# An antibody Fv against the UPF0102 protein DCC59_15095

A lone tryptophan, set on a strand, bordered the largely helical site at which an antibody Fv was modeled on DCC59_15095, a UPF0102 protein from Chloroflexota.

Target: MMKHNQRIGAWGEETAAAWLAERGFEIAARNVRTPYGEIDIVAKANGVFYFVEVKTLTAPKTFLPEHQITARKREHMLNAAAHYAAEHEVDRWQVDAISVEGKPGGTPVILRFENIQ

Starting Fv: VH: QVQLQQSGSEMARPGASVKLPCKASGDLKVLLFLHWVKQRHGHGPEWIGNIFAKTGDTNYAEKFKNKVTLTVDRSSRTVYMHLSRLTSEDSAVYYCTRLFYSPDEDYWGQGTSLTVSS VL: DILMTQTPLSLPVSLGDQASISCRSSQNLQDDDGENDLEWYLQRPGQSPKLLIYKASIRASGVPDRFSGSGSGTDFTLKISRVEAEDLGIYYCFQSFQIPYTFGGGTKLEIK

Every structure and binding effect described here was computed, not measured. Heavy- and light-chain residues carry H: and L: and are numbered sequentially along each chain; target residues have no prefix. Each step mutated the incumbent, the best design so far.

## The heavy chain along the central helix

When H:F33I, H:S102M and L:F97Y were modeled in step 1, the complex was destabilized. In CDR-H1, H:Phe33 had lain against Glu75 and Leu78 with a backbone hydrogen bond to Asn79; isoleucine reached only Glu75. H:Met102 gained packing on Pro35 and Tyr36, and L:Tyr97 preserved the earlier contacts, suggesting that the lost ring was the liability.

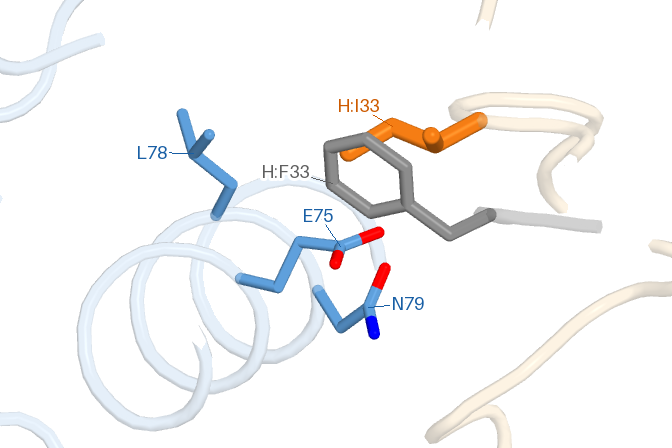
H:F33I beside Glu75, Leu78 and Asn79, with the old side chain gray, the new one orange and target residues blue. The close-ups each come from a single predicted structure, whose polar contacts are dashed; the discussion ignores those that don't recur across predictions.

In step 2 simulations, the H:K29F, H:V30T, H:F33V variant was predicted to bind far less favorably than the incumbent. No reliable pose emerged. The mutations removed H:Lys29's salt bridge to Glu87 and the H:Phe33 ring, either of which could have mattered; H:Val30 had made no steady contact.

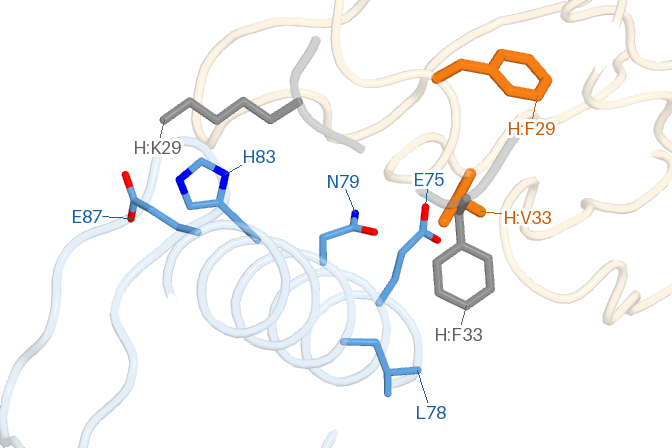
H:F33V and H:K29F with Glu75, Leu78, Asn79, His83 and Glu87.

Step 3, combining H:L32I, H:N50L and L:D31N, appeared to compromise predicted binding severely. H:Leu32 had rested on Tyr36 and Asn79, H:Asn50 had hydrogen-bonded to Glu75, and L:Asp31 had grazed Thr70. Leucine offers a carboxylate no hydrogen bond, but without a dependable pose the cause remained open.

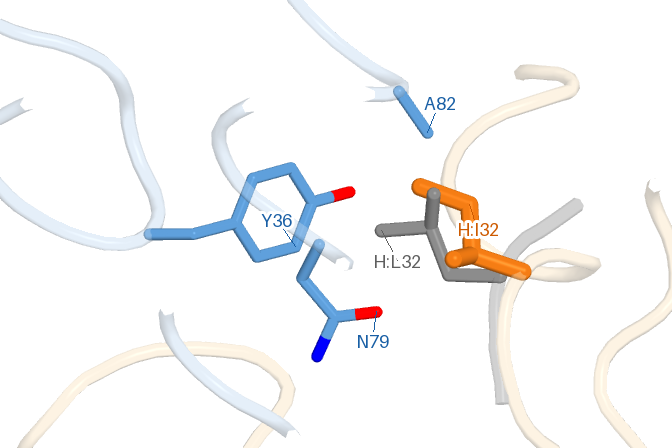
H:L32I with Tyr36, Asn79 and Ala82.

Modeling H:F33I, H:F100Y and L:Y54W in step 4 greatly destabilized the complex. The pose shifted, and H:Ile33 lacked the Asn79 bond. In CDR-H3, H:Tyr100 traded packing on Arg72 and Glu75 for a backbone bond to Arg72, while framework L:Trp54 met His76. The bulkier aromatics may have displaced the Fv.

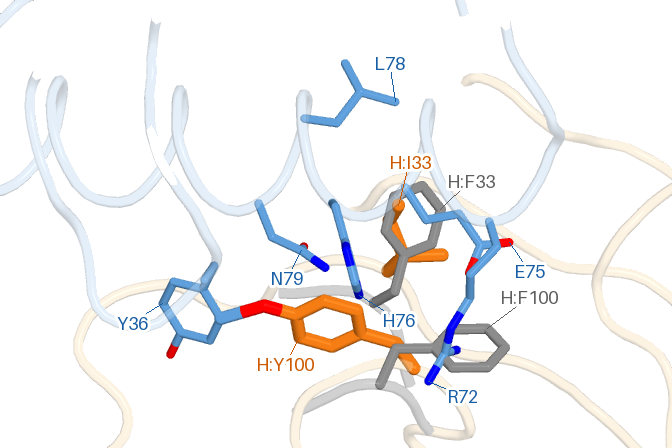
H:F100Y and H:F33I with Tyr36, Arg72, Glu75, His76, Leu78 and Asn79.

## Around Glu75 and Trp93

The step 5 variant, H:F52I with L:Q98E and L:Y101M, was computed to bind about as favorably as the incumbent, which stayed in place. Isoleucine abandoned the hydrophobic patch of Leu78, Ala82 and Trp93, L:Met101 lost tyrosine's hydrogen bond to Glu75, and L:Glu98 remained peripheral. New contacts, including H:Arg98 with Asn79, may have compensated.

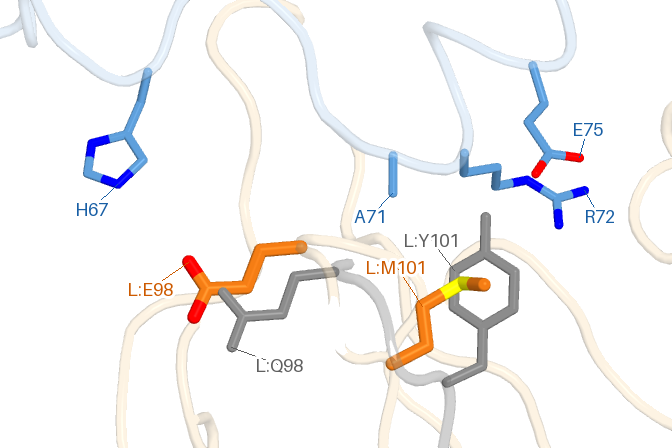
L:Y101M and L:Q98E with His67, Ala71, Arg72 and Glu75.

In step 6, H:N50V and H:F52V appeared to weaken predicted binding sharply. The Fv could not be placed with confidence. Valines at these CDR-H2 positions offered neither a polar partner for Glu75 nor phenylalanine's reach toward Trp93, although the two effects could not be separated.

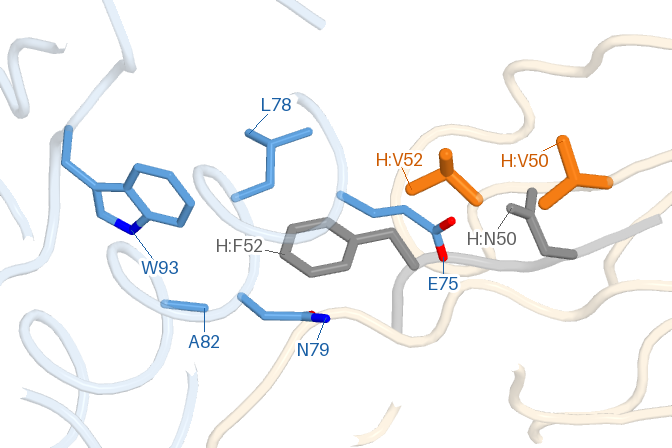
H:F52V and H:N50V with Glu75, Leu78, Asn79, Ala82 and Trp93.

When H:L31E and L:Y101E were modeled in step 7, the complex was stabilized, and this variant became the incumbent. The contacts did not explain why. H:Glu31 merely brushed Ala82, L:Glu101 replaced a hydrogen bond to Glu75 with a nearby like charge, and H:Asn50 lost its Glu75 bond, although H:His35 gained packing there.

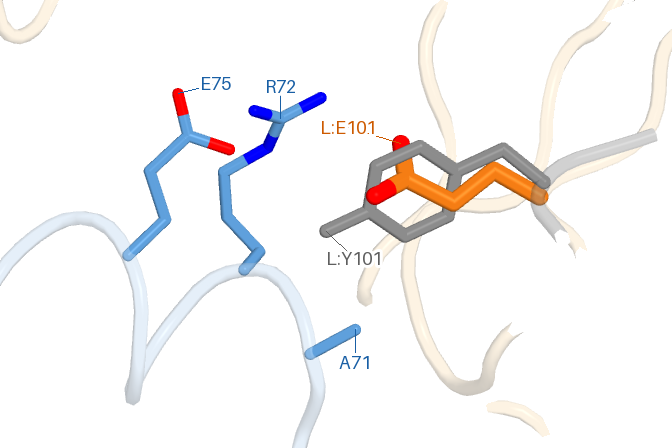
L:Y101E with Ala71, Arg72 and Glu75.

## Arg72 and the flanking loops

In step 8 simulations, the H:D57N, L:D37E, L:S96A variant was predicted to bind more favorably than the incumbent and was carried forward. H:Asn57 hydrogen-bonded to Gln117, which aspartate had only skimmed. L:Glu37 retained the Thr70 and Arg72 contacts, and L:Ala96 added packing on Arg72 to its backbone bond. Either addition could have contributed.

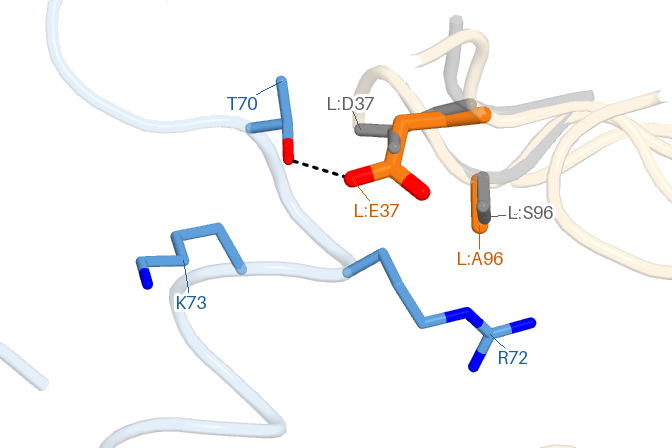
L:D37E and L:S96A with Thr70, Arg72 and Lys73.

Step 9, comprising H:S102D, L:E37Y and L:E39L, appeared to compromise predicted binding badly. In CDR-L1, L:Leu39 forfeited the salt bridge to Arg72, and L:Tyr37 kept its packing but lost the Thr70 hydrogen bond. H:Asp102 stayed marginal. Removing two carboxylates beside an arginine was the likeliest cause.

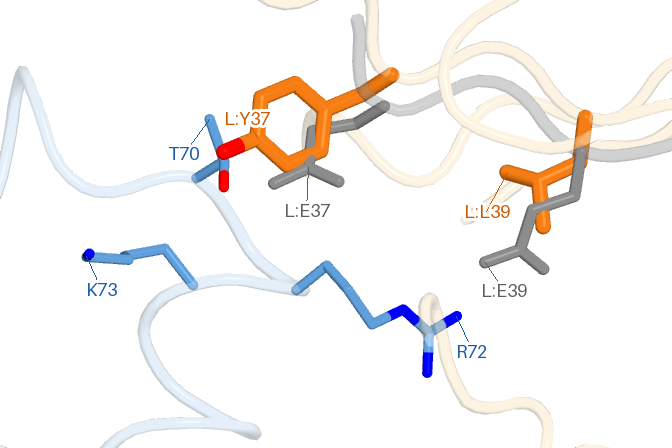
L:E37Y and L:E39L with Thr70, Arg72 and Lys73.

With H:F52H, L:A96V and L:F97Q modeled in step 10, the complex was strongly destabilized. The more polar H:His52 left the hydrophobic patch to bond with Asn79, and the H:Asn57 bond to Gln117 disappeared. Both CDR-L3 positions kept their contacts. Since step 5 had tolerated leaving the patch, that loss alone seemed an incomplete explanation.

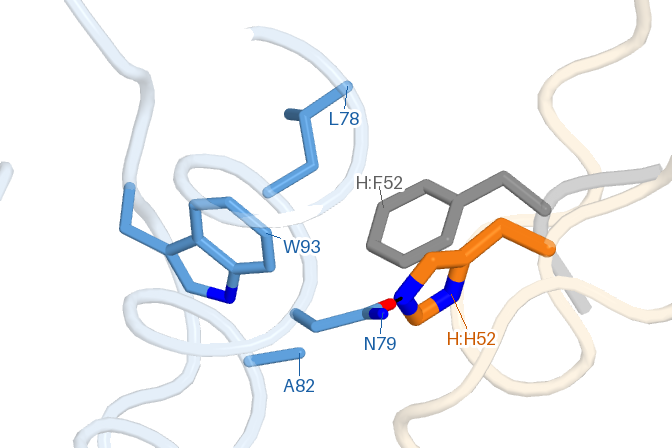
H:F52H with Leu78, Asn79, Ala82 and Trp93.

The L:A96I, L:F97L variant of step 11 was predicted to bind much less favorably than the incumbent. These positions lost their backbone bonds to Arg72 and Ala71, and L:Glu37 let go of Thr70 and Arg72. A branched side chain at L:96, or loss of the neighboring ring, may have disrupted the close backbone pairing.

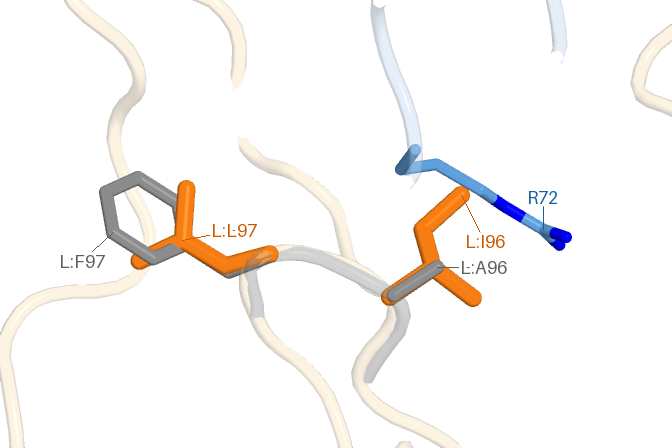
L:A96I and L:F97L with Arg72, the old binder laid onto the new pose.

## The heavy-chain loops from Tyr36 to Trp93

In step 12, H:L32K, H:F33Q and L:F97L appeared to undermine predicted binding heavily. No credible pose was obtained. Polar side chains had replaced the hydrophobic pair covering Tyr36, Glu75, Leu78 and Asn79, and the ring against Thr70 was also gone, so no single cause could be assigned.

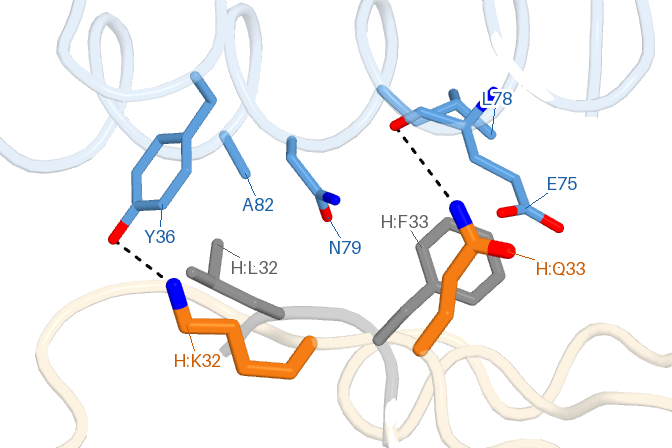
H:F33Q and H:L32K with Tyr36, Glu75, Leu78, Asn79 and Ala82.

Modeling H:K54A, H:Y101G and L:F97Y in step 13 stabilized the complex, giving a new incumbent. H:Tyr101 had by then lost steady contact, whereas glycine made a backbone bond to His76, perhaps through added flexibility. H:Ala54 relinquished packing on Trp93, and L:Tyr97 matched phenylalanine's contacts. Elsewhere, H:Glu105 engaged Tyr36 and H:Lys29 regained Glu87.

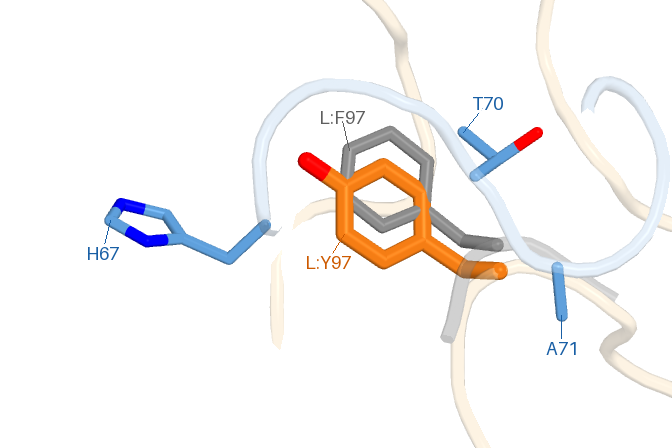
L:F97Y with His67, Thr70 and Ala71.

In step 14 simulations, the H:F52L, H:G101P variant was computed to bind about as favorably as the incumbent, which was retained. Leucine covered only Leu78 of the patch, and proline, which lacks an amide hydrogen, made no His76 bond. New packing by H:Lys29 and H:Glu31 may have offset these losses.

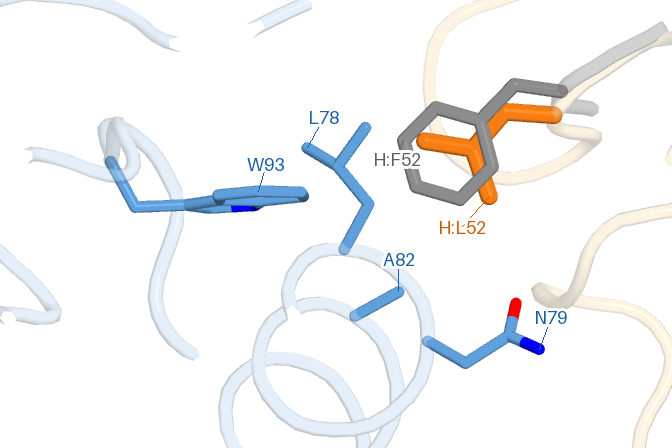
H:F52L with Leu78, Asn79, Ala82 and Trp93.

Step 15, H:F100E with L:D32S, appeared neutral for predicted binding and was not adopted. H:Glu100 exchanged aromatic packing for a salt bridge to Arg72 and an extra hydrogen bond to His76. L:Ser32 lost the salt bridge to Lys55, and H:Lys29 lost Glu87. Gains and losses plausibly canceled.

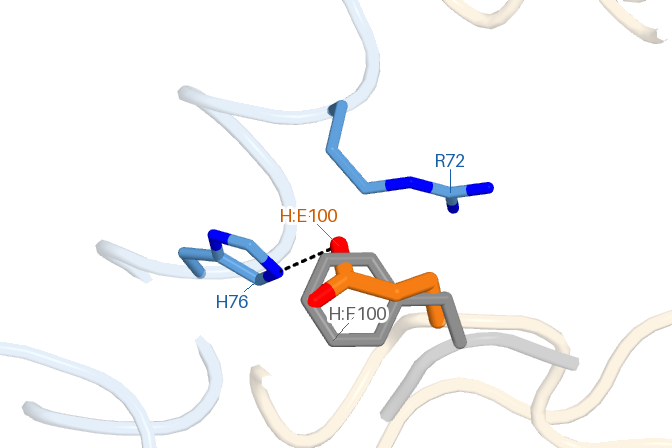
H:F100E with Arg72 and His76.

## The resulting interface

The best design came from step 13 and was predicted, with a confidently modeled interface, to bind far better than the start. It carried H:L31E, H:K54A, H:D57N, H:Y101G, L:D37E, L:S96A, L:F97Y and L:Y101E. In this model L:Glu101 also formed a salt bridge with Arg72, a possible reason for step 7's result.

Final Fv: VH: QVQLQQSGSEMARPGASVKLPCKASGDLKVELFLHWVKQRHGHGPEWIGNIFAATGNTNYAEKFKNKVTLTVDRSSRTVYMHLSRLTSEDSAVYYCTRLFGSPDEDYWGQGTSLTVSS VL: DILMTQTPLSLPVSLGDQASISCRSSQNLQDDDGENELEWYLQRPGQSPKLLIYKASIRASGVPDRFSGSGSGTDFTLKISRVEAEDLGIYYCFQAYQIPETFGGGTKLEIK

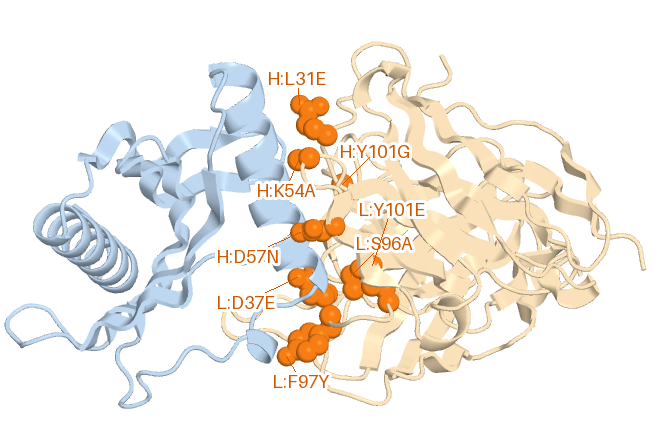
The final complex, target pale blue and binder pale orange, with side chains that differ from the start as orange spheres.

Although no mutation was tested alone, the predictions favored acidic L:Glu37, L:Glu39 and L:Glu101 around Thr70 and Arg72, with a small residue at L:96 and an aromatic at L:97 pairing with the Ala71–Arg72 backbone. They also favored H:Leu32 and H:Phe33 against the helix, and an amide at H:57 facing Gln117. H:52 accepted phenylalanine, leucine or isoleucine, H:100 phenylalanine or glutamate, and H:101 glycine or proline.

The models argued against replacing H:Phe33, placing branched side chains at L:96 or aliphatic ones at H:50, and stripping the CDR-L1 carboxylates from around Arg72.